A phenylalanine stands out from a strand of the target, the fibronectin type-III domain-containing protein of Hydatigena taeniaeformis. Isoleucines and valines extend the nonpolar surface beside its ring, and both acidic and basic residues lie nearby. The binder is a nanobody.

Target sequence, possibly one domain of the protein: MAKADDFESYFSITPLNGGQIEVYWKPEHLTGHNVKEVKVVAVPQSRQGSIKIVFEEVSSGTIILQQLLPDTPYKVSVKGLRDDEEVFSFEQQVQTLPSIFMHDFGNNSAVAA

Starting nanobody: QVQLQESGGGLVQPGGSLRLSCAASGSGFRIRVMGWYRQAPGKQREQVATILRDLTAYYADSVKGRFTISRDNAKNTVYLQMNSLKPEDTAVYYCNALVKDAWGKNFESWGQGTQVTVSS

Predicted complex (target, then binder):
């Protein structure tokens, strides 16, 4: 009888700054389980903020959730998929860093050129 | 290419209701996520509601209990039932979709928007 795999142990979910959370995995840990795509849903646990839904191929090894609220707990749901069918799912709560650590993506360029 | 067409906007009195629709057209695509955003004059666009293919729905706090999102996967159409409308719901409402093409690439598509005005 096959035992349940602890797929959560293959992932690292880390706040990078006030606006970003990285979901990281090594593709080789997932390809042996016929996982082709990773889906991440991040739901803010506050009265404000938008949900983020991102899909990436297993080969990418990372999803960076962007434009998150600072100092905010998010429920981060991770699913491994094969042709849109779920192979595994787990959740973690991850809090973004305070606004002083905000990574400023919105400039595109500080010089506008 | 996927084209999104909103409909159902208009003028309504406070406390009234409207139902928005957004139909996706095109071929060779799978619609993964559909949703509604809105933008009022002088404000940033905000997420209103989002619905997954399995019908799991998410709502902004400001609309919970008043708005209901639904979708018909066979018609690639998303709906927003807006009840108990308030003047602060006045905005242009945009349909949004996350789409997977025939080659497996994901991309985002937006409608052109429909005006909702809540005033006496």
């Amino acid at each position: 009888m096959a035992k349940a795999d602890d797929f959560e142990s293959y992932f690292s979910i880390t706040p990078l700054n006030g606006g970003q959370i990285e979901v990281y995995w090594k593709p080789e840990h997932l390809t042996g389980h016929n996982v082709k795509e990773v889906k991440v849903v991040a739901v803010p646990q506050s009265r404000q903020g938008s949900i983020k839904i991102v899909f990436e191929e297993v080969s990418s090894g990372t999803i960076i959730l962007q434009q998150l609220l600072p100092d905010t707990p998010y429920k981060v749901s991770v699913k491994g998929l094969r042709d849109d069918e779920e192979v595994f799912s787990f959740e973690q709560q991850v809090q973004t860093l305070p606004s002083i650590f905000m990574h400023d993506f919105g400039n595109n360029s500080a010089v506008a050129a | 290419q996927v084209q999104l067409q909103e409909s159902g906007g208009g003028l309504v009195q406070p406390g009234g209701s409207l139902r928005l629709s957004c139909a996706a057209s095109g071929s060779g695509f799978r619609i993964r996520v559909m949703g509604w955003y809105r933008q009022a004059p002088g404000k940033q666009r905000e997420q209103v509601a989002t619905i997954l293919r399995d019908l799991t729905a998410y709502y902004a706090d400001s609309v919970k209990g008043r708005f209901t999102i639904s979708r018909d996967n066979a018609k690639n159409t998303v709906y927003l039932q807006m009840n108990s409308l308030k003047p602060e719901d006045t905005a242009v409402y945009y349909c949004n979709a996350l789409v997977k093409d025939a080659w497996g690439k994901n991309f985002e598509s937006w409608g052109q928007g429909t005006q909702v005005t809540v005033s006496s």

Structures and outcomes alike are computed rather than measured, with each mutation's effect inferred from how a model rates the predicted interface. Residues are numbered sequentially along each chain, without an antibody numbering scheme.

In the starting model, the nanobody's R30, R32 and K100 form salt bridges in the acidic patch made by target E37 and D84. Its V33, T50, Y58 and L98 cover the nonpolar strands, while framework residues Q47 and D61 meet the target loop carrying R47, S50 and I51. Each variant is compared with the parent sequence, meaning the best design so far. Mutated positions always belong to the nanobody.

The first variant changes R to Y at position 30 in CDR1 and L to E at position 98 in CDR3. Predicted binding is greatly reduced. In the parent, R30 forms a salt bridge with target D84, and L98 rests against target F55. The variant has no reliable binding pose, so its contacts are unknown. Losing the charge pair or placing a carboxylate against an aromatic ring could each be costly.

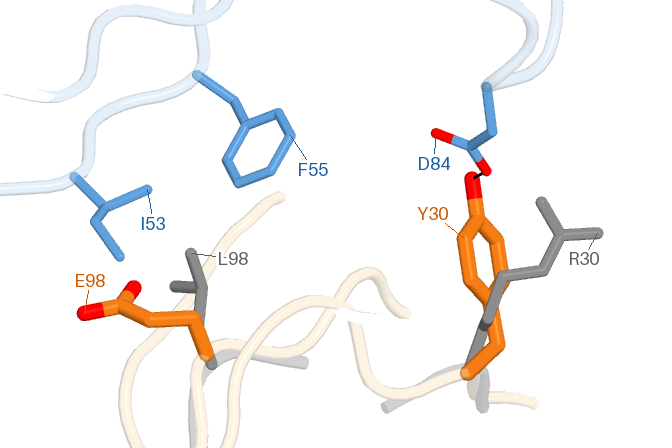
R to Y at position 30 and L to E at position 98, with old side chains gray, new ones orange, and target I53, F55 and D84 blue. In every panel, a dashed line is a polar contact in that particular model; only those that persist from model to model count as bonds in the text.

The next variant combines R to N at position 30 with T to W at position 50 in CDR2. It ranks far lower, and the model cannot place it with confidence. Asparagine lacks the charge that pairs with target D84. Tryptophan is much larger than the threonine lying against target I51, so it may crowd the interface.

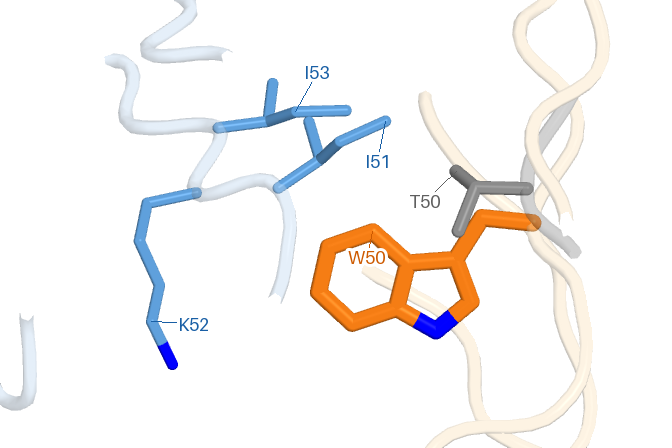
T to W at position 50, beside target I51, K52 and I53.

Within CDR1, R to N at position 32 is paired with V to M at position 33. The modelled interaction gets much weaker, leaving no dependable pose. The parent's R32 bridges to both E37 and D84 on the target and also leans on F55, a combination that short, neutral asparagine cannot supply. V33 touches target I53, where a longer methionine may fit poorly.

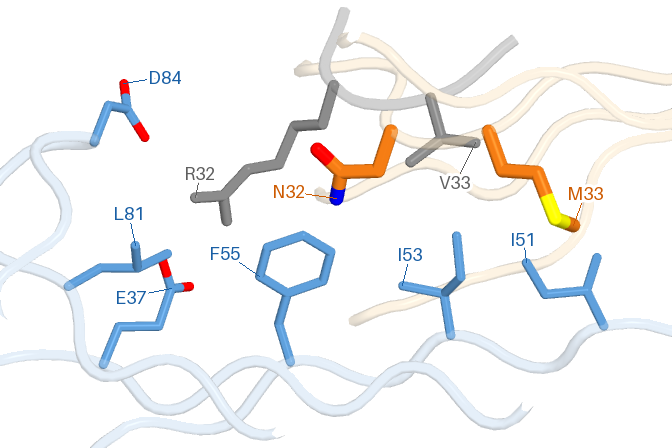
R to N at position 32 and V to M at position 33, with target E37, I53, F55 and D84.

Changing R to K at position 30 and N to I at position 106 in CDR3 is predicted to weaken binding sharply. Lysine keeps the positive charge that pairs with target D84, and the parent's N106 only grazes target E37 and F55. With the variant's placement uncertain, these contacts do not explain so large a loss.

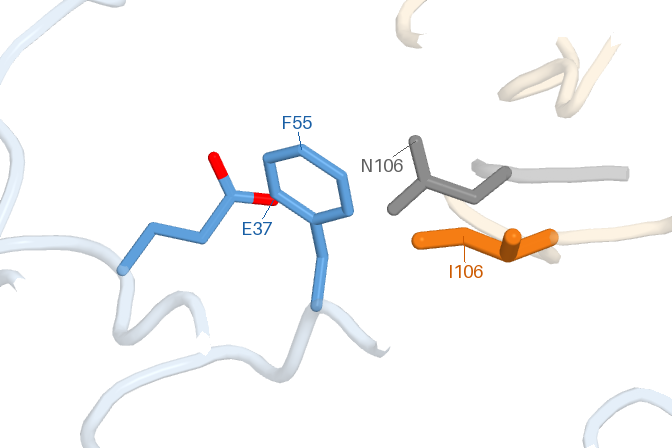
N to I at position 106, near target E37 and F55.

Another variant carries V to M at position 33 and L to F at position 98. It ranks far below the parent sequence and lacks a well-defined pose. The original side chains sit against target I53 and F55, respectively. Both replacements are hydrophobic but larger, which suggests that space is limited at one or both positions.

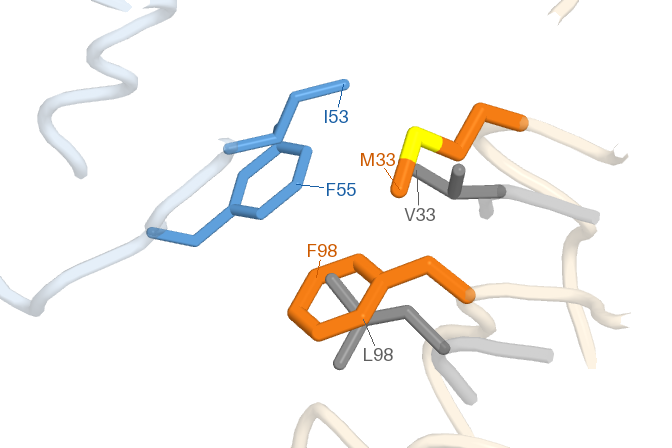
V to M at position 33 and L to F at position 98, with target I53 and F55.

With R to E at position 32 and Y to R at position 58 in CDR2, predicted binding is much reduced. No trustworthy complex emerges, but the parent offers two possible reasons. Glutamate would face the like charges of target E37 and D84, and arginine would bring a charge to the place where tyrosine covers the nonpolar target residues V43 and I51.

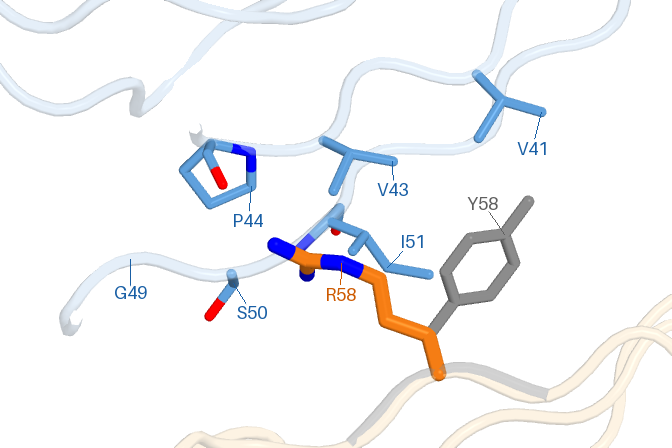
Y to R at position 58, overlaid on the parent's pose near target V41, V43 and I51.

Two CDR2 mutations come next, L to Y at position 52 and Y to I at position 58. The modelled interaction becomes far weaker, and its geometry is uncertain. The parent's L52 only brushes target K39 and I53, but a loose contact need not mean there is room for a ring. Isoleucine, meanwhile, may not reproduce the broad face that Y58 presents to target V43 and I51.

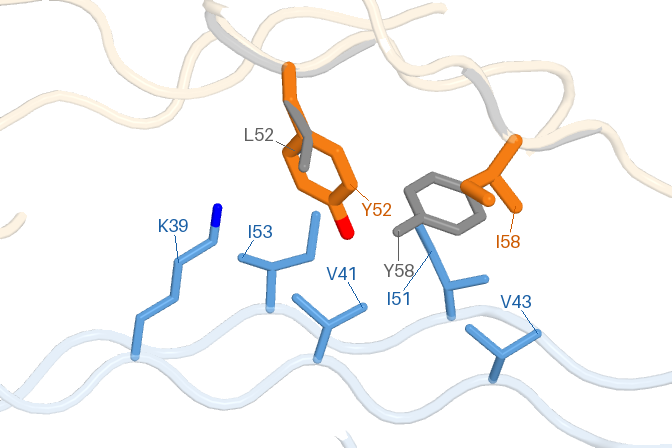
L to Y at position 52 and Y to I at position 58, overlaid on the parent's pose with target K39, V43, I51 and I53.

The same sites then receive L to V at position 52 and Y to N at position 58. This variant ranks far lower, with no convincing pose. Both side chains shrink, so valine may fall short of target K39 and I53, while polar asparagine may leave target V43 and I51 poorly covered.

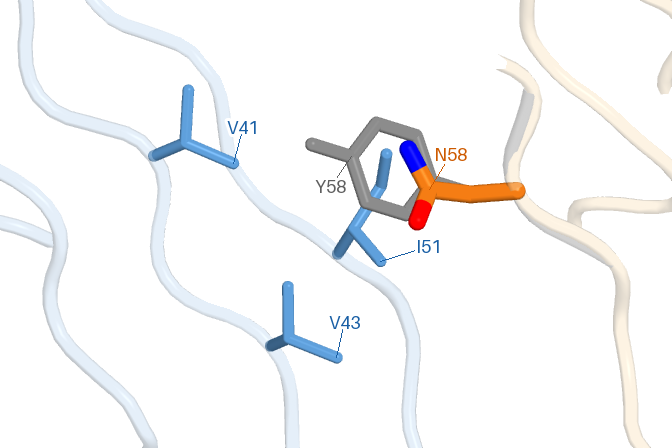
Y to N at position 58, overlaid on the parent's pose near target V41, V43 and I51.

Pairing Y to L at position 58 with L to Y at position 98 is predicted to weaken binding greatly. The swap takes a ring away from target V43 and I51 and adds one at the position facing target F55. The new contacts are unresolved, but since the overall composition is identical, the shape at each site probably matters.

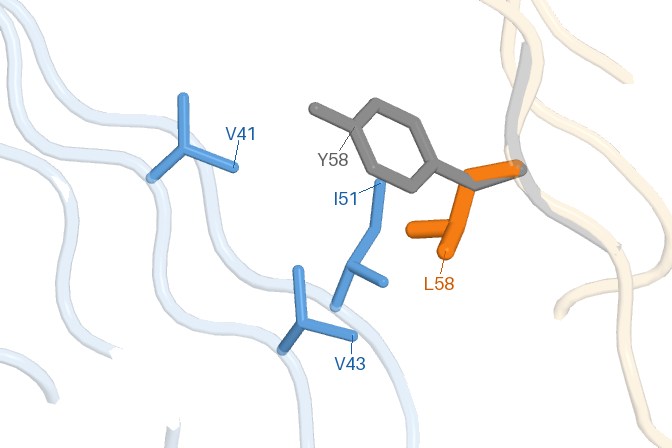
Y to L at position 58, overlaid on the parent's pose beside target V41, V43 and I51.

The next variant changes R to L at position 30 and L to M at position 52. Predicted binding is improved. L30 hardly reaches target D84, so that salt bridge disappears, as does the one between nanobody K100 and target E37. M52, however, settles against target K39, V41 and I53, where leucine made only glancing contact. The flexible methionine's packing may outweigh the lost charge pairs, although neither mutation is tested alone. Both are carried into the new parent sequence.

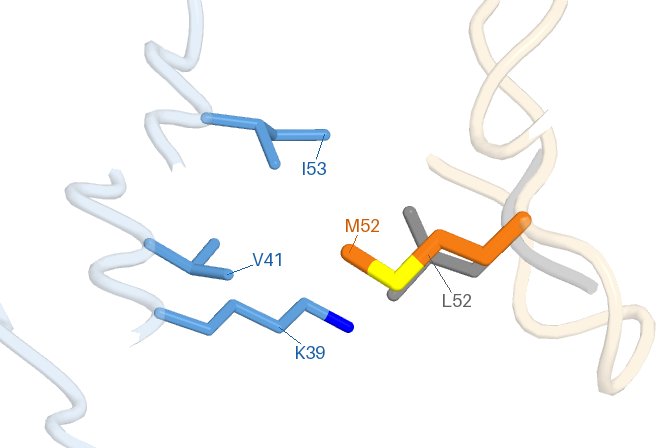
L to M at position 52, with target K39, V41 and I53.

On this background, R to G at position 32 and V to S at position 33 make the modelled interaction much weaker. The nanobody can no longer be placed reliably. Glycine removes the side chain that engages target E37, D84 and F55 and may loosen CDR1, while serine offers target I53 less nonpolar surface than valine does.

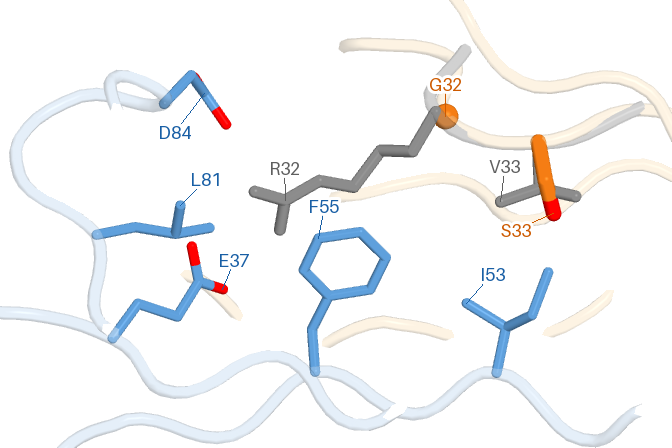
R to G at position 32 and V to S at position 33, overlaid on the parent's pose with target E37, I53, F55 and D84.

A variant with L to I at position 30 and N to E at position 106 ranks far lower. In the current parent, L30 makes little contact with target D84, whereas N106 now forms a hydrogen bond with target E37. The variant's pose is doubtful, but replacing that amide with an acid could turn an attraction into a repulsion.

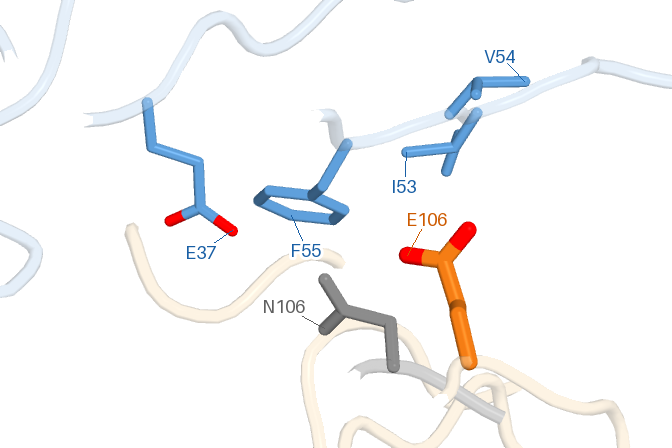
N to E at position 106, near target E37, I53, V54 and F55.

Next come Y to H at position 58 and N to D at position 106. Predicted binding is sharply reduced, with no clear arrangement of the two proteins. Histidine is smaller and more polar than the tyrosine on target V43 and I51. Aspartate keeps asparagine's size, but loses its hydrogen bond donor and would bring a negative charge close to target E37.

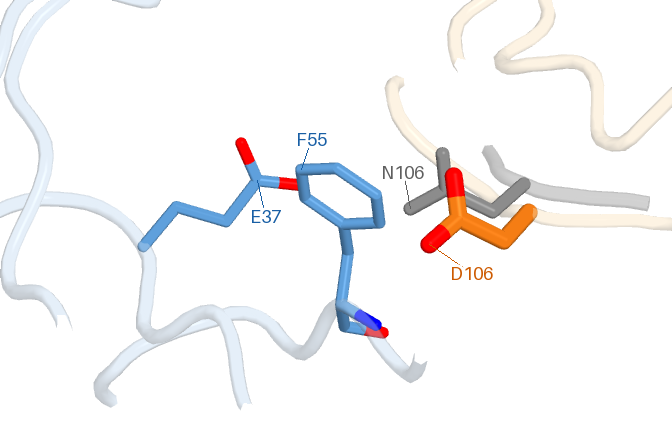
N to D at position 106, overlaid on the parent's pose near target E37 and F55.

Combining R to M at position 32 with K to R at position 100 in CDR3 is predicted to weaken binding severely. The complex is too uncertain to read. Methionine might still touch target F55, but it cannot form arginine's salt bridges to target E37 and D84. That seems the likelier cause, since K100 only skims those acids in this parent and its replacement keeps the charge.

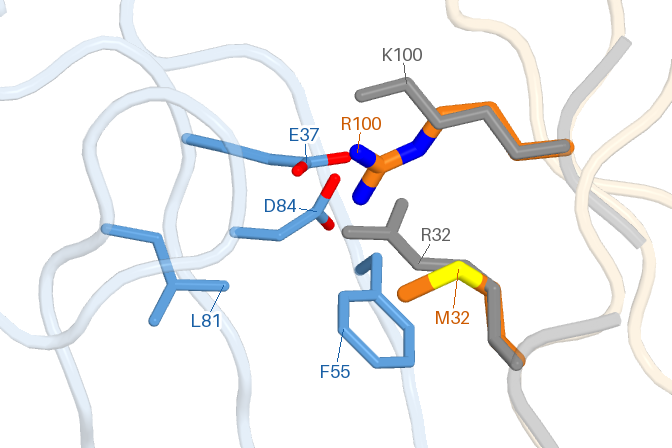
R to M at position 32 and K to R at position 100, overlaid on the parent's pose with target E37, F55, L81 and D84.

In CDR3, K to N at position 100 is joined by N to H at position 106. The variant ranks far lower and has no credible pose. It removes a positive charge near target E37 and D84 and also replaces the amide bonded to E37. Either change, or the two together, could leave the acidic patch less well matched.

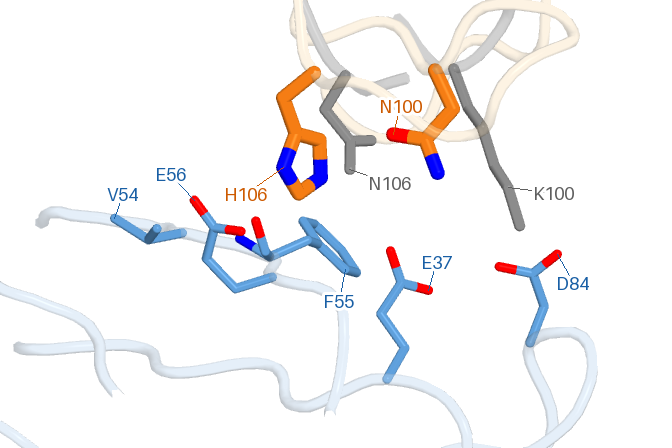
K to N at position 100 and N to H at position 106, overlaid on the parent's pose with target E37, F55 and D84.

Another variant changes L to R at position 30 and M to E at position 52. The modelled interaction gets much stronger. The restored R30 regains its salt bridge with target D84. E52 gives up methionine's packing against target V41, but stays against I53 and forms a salt bridge with K39, whose charge neither leucine nor methionine could complement. Elsewhere, nanobody Y58 now reaches target V41, and K100 pairs with target E37 again. This variant becomes the parent sequence.

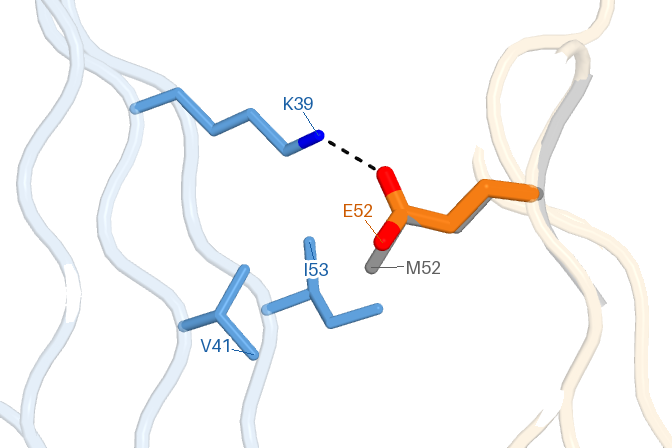
M to E at position 52, with target K39, V41 and I53.

With F to V at position 29 in CDR1 and N to H at position 106, predicted binding is essentially unchanged. Neither residue at position 29 makes steady contact with the target. H106 trades the hydrogen bond to target E37 for packing against F55, apparently an even exchange. The earlier loss involving H106 may therefore reflect the accompanying mutation at position 100 or the different background. The parent sequence is retained.

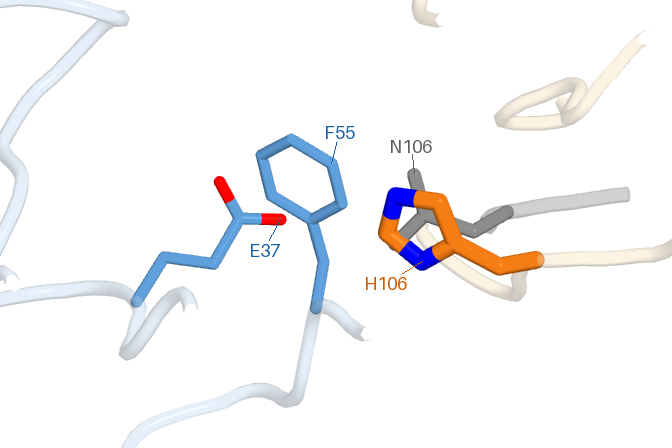
N to H at position 106, beside target E37 and F55.

The best design overall is the variant carrying R30 and E52: QVQLQESGGGLVQPGGSLRLSCAASGSGFRIRVMGWYRQAPGKQREQVATIERDLTAYYADSVKGRFTISRDNAKNTVYLQMNSLKPEDTAVYYCNALVKDAWGKNFESWGQGTQVTVSS

Because position 30 has returned to arginine, this design differs from the start only by L to E at position 52. It ranks far higher than the start, so that comparison isolates the glutamate as the source of the predicted gain. Its interface is modelled with confidence.

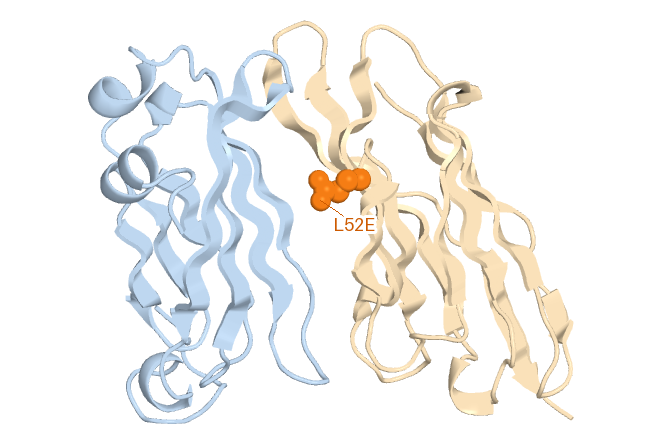
The final complex, with the target pale blue, the nanobody pale orange and the side chain from L to E at position 52 as orange spheres.

The predictions favor a binder that covers this target's nonpolar strands and complements the charges around them. The clearest preference is for glutamate at nanobody position 52, opposite target K39. At target E37 and D84, the favored partners are R30, R32 and K100, with a neutral residue such as asparagine or histidine at position 106. Every variant that replaces R32 ranks far lower, whereas R30 can give way to leucine when M52 is present.

On the nonpolar surface, the predictions favor keeping V33 against target I53, T50 against I51, L98 against F55, and the Y58 ring across V41, V43 and I51. The framework also takes part, though it is never mutated here: Q47 forms a hydrogen bond with the backbone of target I51, and D61 forms a salt bridge with target R47.

The changes to avoid are less certain, because each comes paired with another mutation. The predictions argue against acidic residues at positions 32, 98 and 106, extra bulk at positions 33, 50 and 98, and giving up the tyrosine at position 58.